Antibody swaps against olivetolic acid cyclase

The target is olivetolic acid cyclase from Cannabis sativa: MAVKHLIILKFKDEITEAQKEEFFKTYVNLVNIIPAMKDVYWGKDVTQKNKEEGYTHIVEVTFESVETIQDYIIHPAHVGFGDVYRSFWEKLLIFDYTPRK

The starting antibody Fv, with heavy (HC) and light (LC) chains each numbered sequentially: VH: EVQLQESGPSLVKPSQTLSLTCSVTGDSITRHYWSWIRKFPGNKLEYMGYISSEDLKIYHPSLKSRISITRDTSKNQHYLQLSSVTTEDTATYYCANGDGYYWGEGTLVTVSA VL: DIVLTQSPATLSVTPGDSVSLSCRASQSVKIGLHWYQQKSHESPRLLIKYAKDSISGIPSRFSGSGSGTDFTLSINSVETEDFGMYFCQQLYTSPLTFGGGTKLEIK

Predicted structure:
């Protein structure tokens, strides 16, 4: 069963737009390095209905199953991404679900 | 500048536990993931495993039953323990940061009766 | 396990020559391939990450190319300091594995 891995994030105030671009370019490229990742999309919040919560961006990754998310979590490229970029975000919200109609 | 230095015994007897320390200066070990790699006689390299900045530990499957990688953030050190060693564990042991930018000098460990 | 086969095993060249070192993977690793140099009595040194990405402080005469199963490290105009061992490493699939190495030596 396909699983959608959602990462909703707020960057720290000092993070520039160029740094955010680097962040997402680097993250998206993980699809070429980590076997478990199938698709990656990201974007900015366009309606801002909960802007007082401060979250501004979303990443969506497709996995074939919950087990393959673990393969991604432990992968050295993902671990290395976190080592470089965890200082960029103020907070994250992670949600994993199997799509239904 | 970030520097890594391995330390520990150069001679270990079969069936004993090999214990090595990697001392890191110039950066905090909480900022990287840290690896142990060994080089056998004949230039064969083996990636033994790593410990993440969040204390996640991943080991080579063939070593999983006898390897332990740990860290002490207050000493800025990380450690390798390999139990039940044999002569086939004779190698030069390196610590490195996960991206491979910084390596220790390596330490030769001989396993011999 | 993914086997990385490096060729040639030994490459004899004169300083100033340009050379290519091959690394072939037993199955696709996409771009998950690093190149290291190890000179005598030294530790490995990262030259190229993710097949082709440059590393700060590494001379521009080193470049990487390839994806999938076939990878090349190129050295334009070899210098005397370049002689030594060269290893590829894949980090696409566990366990992480290294190639057997290519020895670059003076002719």
């Amino acid at each position: 069963m396909a699983v959608k891995h959602l990462i909703i994030l707020k960057f720290k105030d000092e993070i520039t737009e160029a740094q955010k671009e680097e962040f997402f370019k680097t993250y998206v490229n993980l699809v070429n390095i980590i076997p478990a990742m199938k698709d990656v999309y990201w974007g900015k919040d366009v309606t801002q209905k909960n802007k007082e919560e401060g979250y501004t961006h979303i990443v969506e990754v497709t996995f074939e199953s919950v087990e393959t998310i673990q393969d991604y979590i432990i992968h050295p490229a993902h671990v290395g991404f976190g080592d470089v970029y965890r200082s960029f975000w103020e907070k994250l919200l992670i949600f994993d679900y199997t799509p239904r109609k | 500048e970030v520097q890594l230095q391995e330390s520990g015994p150069s001679l270990v007897k079969p069936s004993q536990t090999l214990s090595l320390t990697c001392s890191v200066t110039g950066d905090s070990i909480t900022r990287h993931y840290w690896s142990w790699i060994r080089k056998f006689p004949g230039n064969k390299l083996e990636y033994m495993g790593y410990i993440s900045s969040e204390d996640l530990k991943i080991y080579h499957p063939s070593l999983k039953s006898r390897i332990s990688i740990t860290r002490d953030t207050s000493k800025n050190q990380h450690y390798l323990q390999l139990s039940s060693v044999t002569t086939e564990d004779t190698a030069t042991y390196y610590c490195a940061n996960g991206d491979g930018y910084y390596w220790g000098e390596g330490t030769l460990v001989t396993v011999s009766a | 396990d993914i086997v990385l086969t490096q060729s040639p095993a030994t490459l004899s060249v004169t300083p100033g020559d340009s050379v290519s070192l091959s690394c072939r993977a037993s199955q696709s690793v996409k771009i998950g391939l690093h190149w290291y140099q190890q000179k005598s009595h030294e530790s490995p040194r990262l030259l190229i990450k993710y097949a082709k990405d440059s590393i700060s402080g590494i001379p521009s005469r080193f470049s990487g190319s390839g994806s999938g199963t076939d990878f090349t490290l190129s050295i334009n105009s070899v210098e005397t300091e370049d002689f030594g061992m060269y290893f590829c490493q894949q980090l696409y699939t566990s366990p992480l594995t290294f190639g057997g190495g290519t020895k670059l030596e003076i002719k």

Nothing here comes from an experiment; all structures and changes in binding are a model's predictions.

Q: Is HC S53R with LC Y92F/L96I predicted to harm or help the complex?

A: Harm it, so the parent sequence stands. HC S53, in CDR-H2, hydrogen-bonds to target D83 and R86. Arginine reaches the target's G82 backbone but brings positive charge near R86. The CDR-L3 swaps preserve their contacts with target I33, P35, H75 and P76. Repulsion is a plausible cause, though this step cannot isolate it.

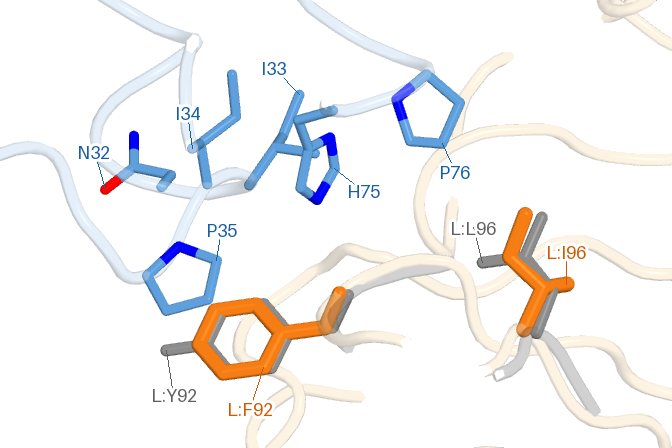
LC Y92F/L96I near target I33, P35, H75 and P76, with old side chains gray, new ones orange and target residues blue. In every panel, a dashed line is a polar contact in that particular model; a bond that most other predictions lack is treated as absent in the text.

Q: Is the HC Y50K variant expected to keep, gain or lose binding?

A: Lose a great deal, and it is dropped. This CDR-H2 tyrosine hydrogen-bonds to the target's I74 backbone and rests against P76. The lysine variant cannot be placed reliably; a flexible, charged chain probably substitutes poorly for the ring and its hydroxyl.

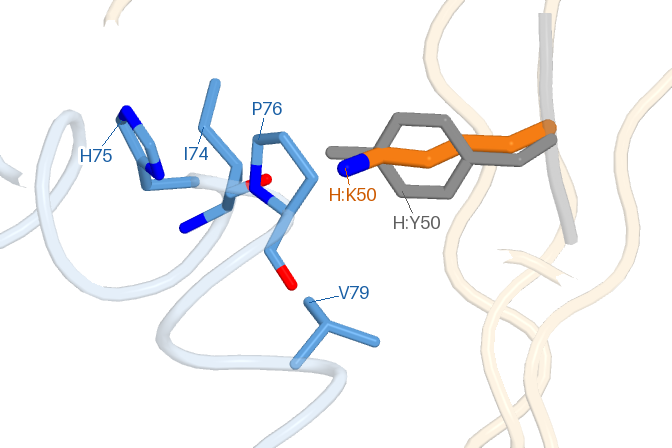
HC Y50K, overlaid on the earlier pose, near target I74 and P76.

Q: Does LC T93R retain less predicted affinity than the parent sequence?

A: No, about the same, and it is not adopted. Threonine in CDR-L3 grazes target P35; arginine lies against it more fully, to no evident benefit.

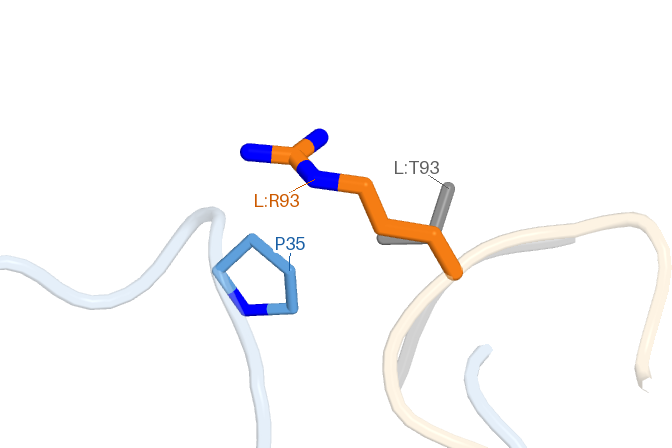
LC T93R beside target P35.

Q: Does HC T30A strengthen or weaken the modelled complex?

A: Neither, so threonine stays. This CDR-H1 position makes no lasting contact with the target as either residue.

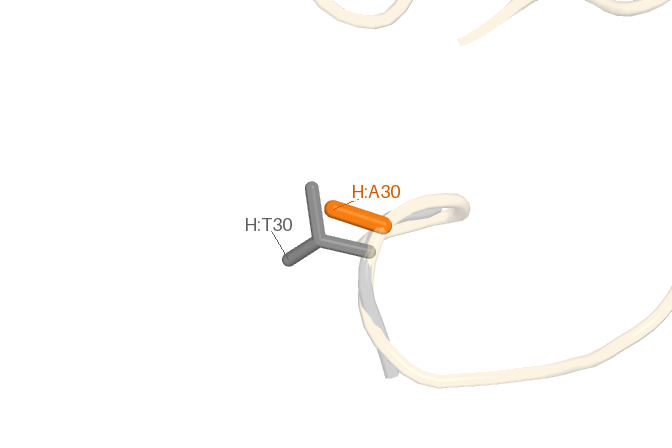
HC T30A, with no target residue near enough to draw.

Q: Say we engineer in HC R31H/E54L/L56S. Predicted gain, loss or no real change?

A: Loss, and the parent sequence is kept. Originally HC R31 brushes target D83, HC E54 forms a salt bridge with target R86, and HC L56 leans on target I74. The variant has no dependable pose. Removing the charge pair or the nonpolar contact could each contribute.

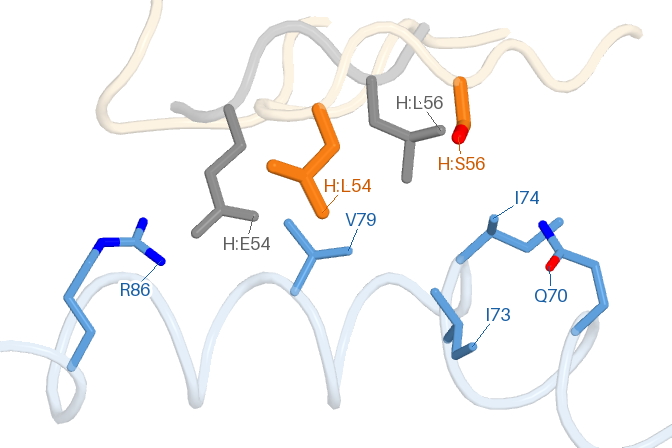
HC E54L/L56S near target I74 and R86.

Q: Is LC G32A harmful or helpful to the computed complex?

A: Helpful, and it joins the parent sequence. Glycine in CDR-L1 makes no consistent contact, whereas alanine touches target I33. Its methyl group likely fills a small nonpolar gap.

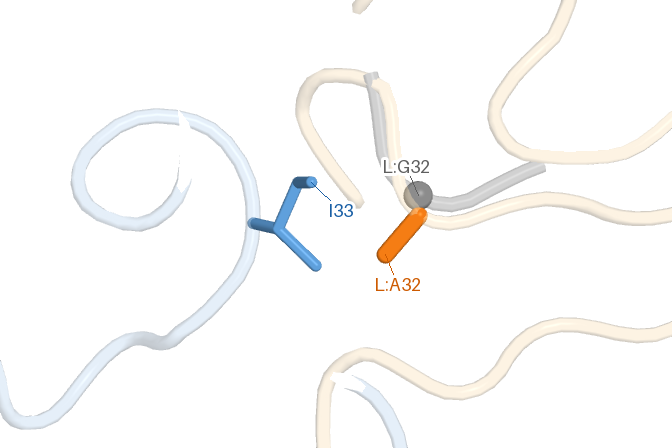
LC G32A beside target I33.

Q: Should we expect HC Y33D/I58S with LC I31M to keep, gain or lose binding?

A: Lose it, so all are discarded. HC Y33, in CDR-H1, covers target P76 and V79. Aspartate keeps V79 and bonds through its backbone to target D83, but gives up P76 and sets like charges close together. HC S58 loses target I74, while LC M31 holds target N32 but loses I33. Reduced nonpolar contact and repulsion may share the blame.

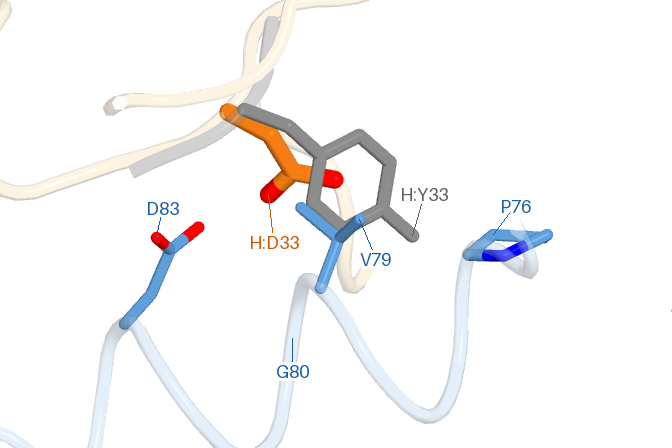
HC Y33D near target P76, V79 and D83, with the old binder overlaid on the new pose.

Q: Does HC H32R hold less computed affinity than the parent sequence?

A: No, more, and it is carried forward. Both residues at this CDR-H1 position only skim target D83, so the contacts do not explain the gain. Attraction between arginine and that aspartate is one possibility.

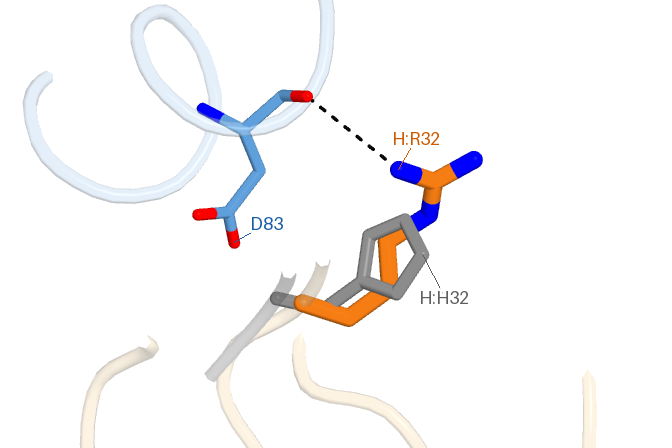
HC H32R near target D83, with the old binder overlaid on the new pose.

Q: Is LC Y50L predicted to strengthen or weaken the complex?

A: Neither, and tyrosine remains. Both side chains sit against target I33 from CDR-L2, suggesting that nonpolar bulk is enough here.

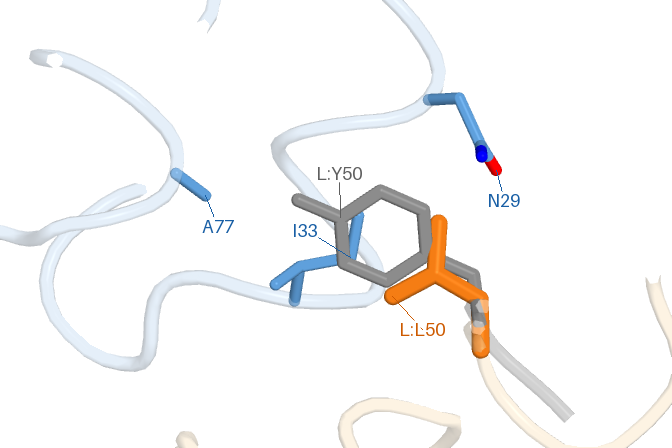
LC Y50L near target N29, I33 and A77.

Q: Suppose we introduce LC I31G/L91S/L96F. Does the model show gain, loss or no real change?

A: A large loss, so none is kept. In the parent sequence, LC I31 contacts target N32 and I33, LC L91 bonds through its backbone to target H75, and LC L96 meets target P76. The variant's placement is uncertain. Shrinking two side chains while enlarging another may spoil the fit, but their effects are inseparable.

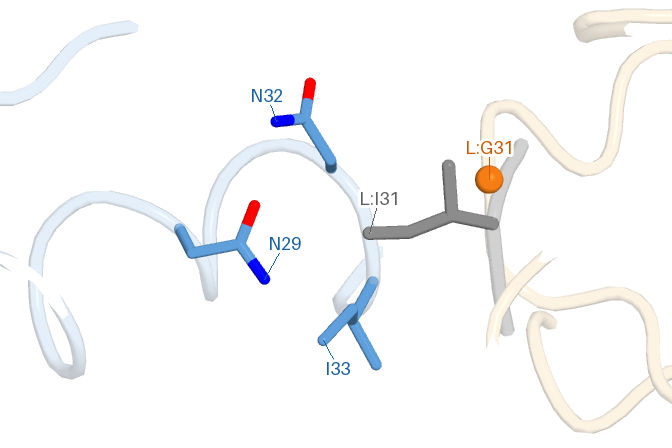
LC I31G near target N32 and I33.

Q: Does the prediction make HC Y50L harmful or helpful?

A: Harmful, and it is set aside. Leucine still touches target P76 but cannot hydrogen-bond to the I74 backbone. Together with the larger loss from lysine, this suggests that both tyrosine's ring and its hydroxyl matter.

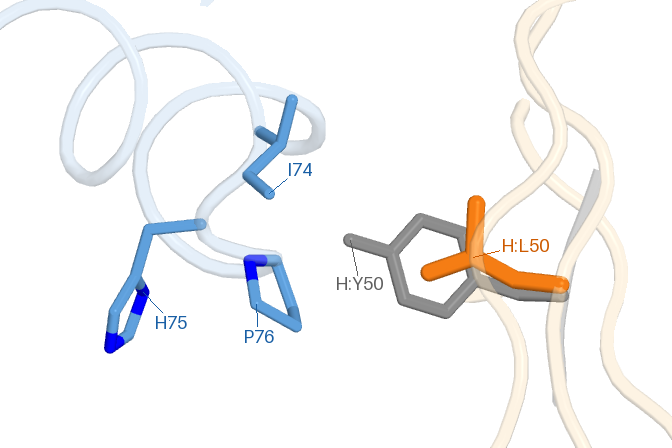
HC Y50L near target I74 and P76.

Q: Is HC R32L with LC K30S/A32M likely to keep, gain or lose modelled binding?

A: Lose heavily, leaving the parent sequence unchanged. These swaps remove the arginine near target D83, the lysine that bonds to the target's V31 backbone and touches N32, and the alanine against target I33. No trustworthy pose emerges. Methionine may overfill the space that suits alanine, though no swap can be singled out.

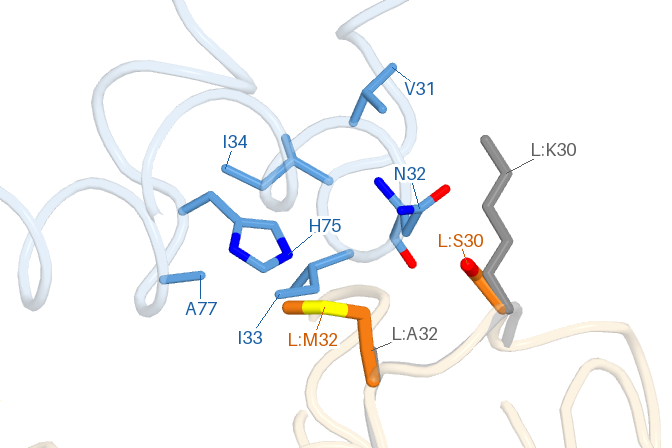
LC K30S/A32M, overlaid on the earlier pose, near target V31, N32 and I33.

Q: Does HC L56M retain less predicted affinity than the parent sequence?

A: No, roughly as much, so leucine stays. Methionine preserves the CDR-H2 contact with target I74, as suits a similarly sized nonpolar residue. HC R31 also gains a backbone hydrogen bond to target R86, without apparent advantage.

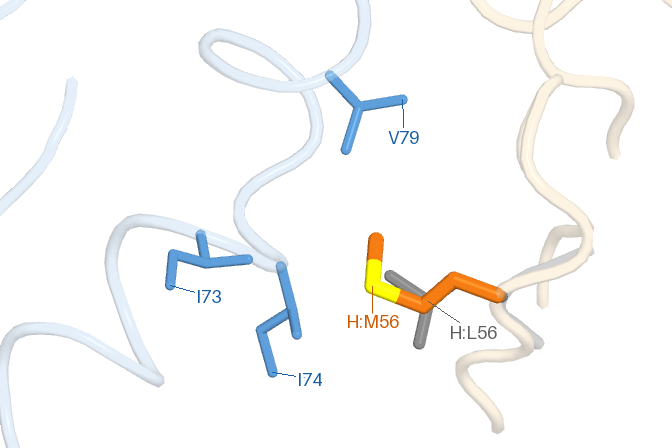
HC L56M beside target I74.

Q: Does HC S53E strengthen or weaken the computed complex?

A: Weakens it, and it is not retained. Glutamate forms a salt bridge with target R86, but replaces serine's hydrogen bond to target D83 with a like-charge encounter. As with arginine earlier, a charge that suits one of these neighbors probably repels the other.

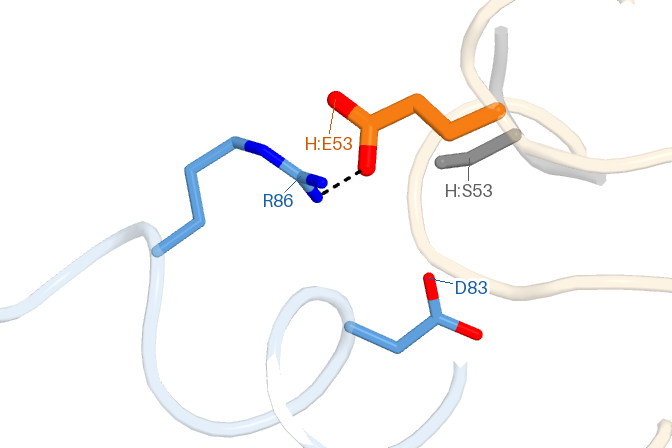
HC S53E near target D83 and R86.

Q: Say we make HC S53H/I58F with LC I31Q. Expected gain, loss or no real change?

A: Gain, and all enter the parent sequence. HC H53 gives up the bond to target D83 and lies against R86, while HC F58 maintains contact with target I74. LC Q31 keeps the backbone bond and contact with target N32 but loses I33. Elsewhere, HC R31 gains a backbone bond to target R86, HC Y50 reaches target V79, and LC L96 leaves target P76. Mostly uncharged histidine and broader phenylalanine may fit well, but the credit belongs to the set.

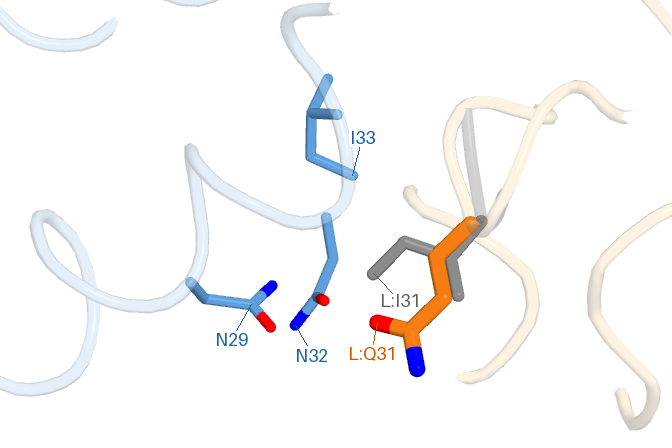
LC I31Q near target N32 and I33.

The best design carries HC H32R/S53H/I58F and LC I31Q/G32A, and is predicted to bind far better than the start, with a confidently modelled interface: VH: EVQLQESGPSLVKPSQTLSLTCSVTGDSITRRYWSWIRKFPGNKLEYMGYISHEDLKFYHPSLKSRISITRDTSKNQHYLQLSSVTTEDTATYYCANGDGYYWGEGTLVTVSA VL: DIVLTQSPATLSVTPGDSVSLSCRASQSVKQALHWYQQKSHESPRLLIKYAKDSISGIPSRFSGSGSGTDFTLSINSVETEDFGMYFCQQLYTSPLTFGGGTKLEIK

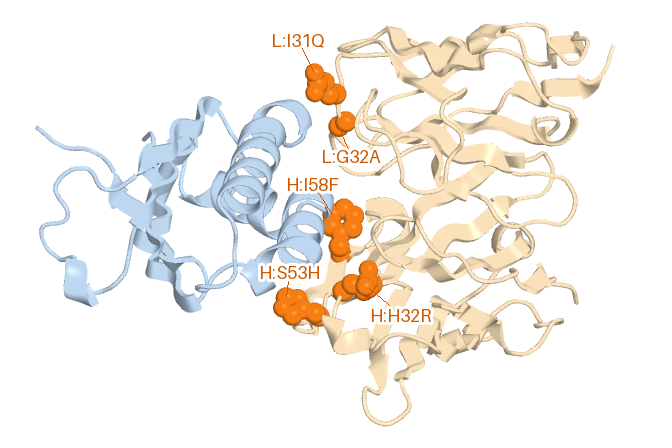
The final complex, with the target pale blue, the binder pale orange and changed side chains as orange spheres.

The predictions favor aromatic and nonpolar cover over target I74, P76 and V79: tyrosines at HC 33 and 50, leucine or methionine at HC 56, and a hydrophobic residue such as phenylalanine at HC 58. Around target I33 and P35, they favor alanine at LC 32, tyrosine or leucine at LC 50, and the ring at LC 92. LC K30 bonds to the target's V31 backbone, while the backbones of LC 31, 91 and 92 hold target N32 and H75.

Near target D83 and R86, the models prefer arginine at HC 32 and a largely neutral residue at HC 53. They argue against a full charge at HC 53, replacing HC Y50 with lysine or leucine, and stripping several contacting side chains at once.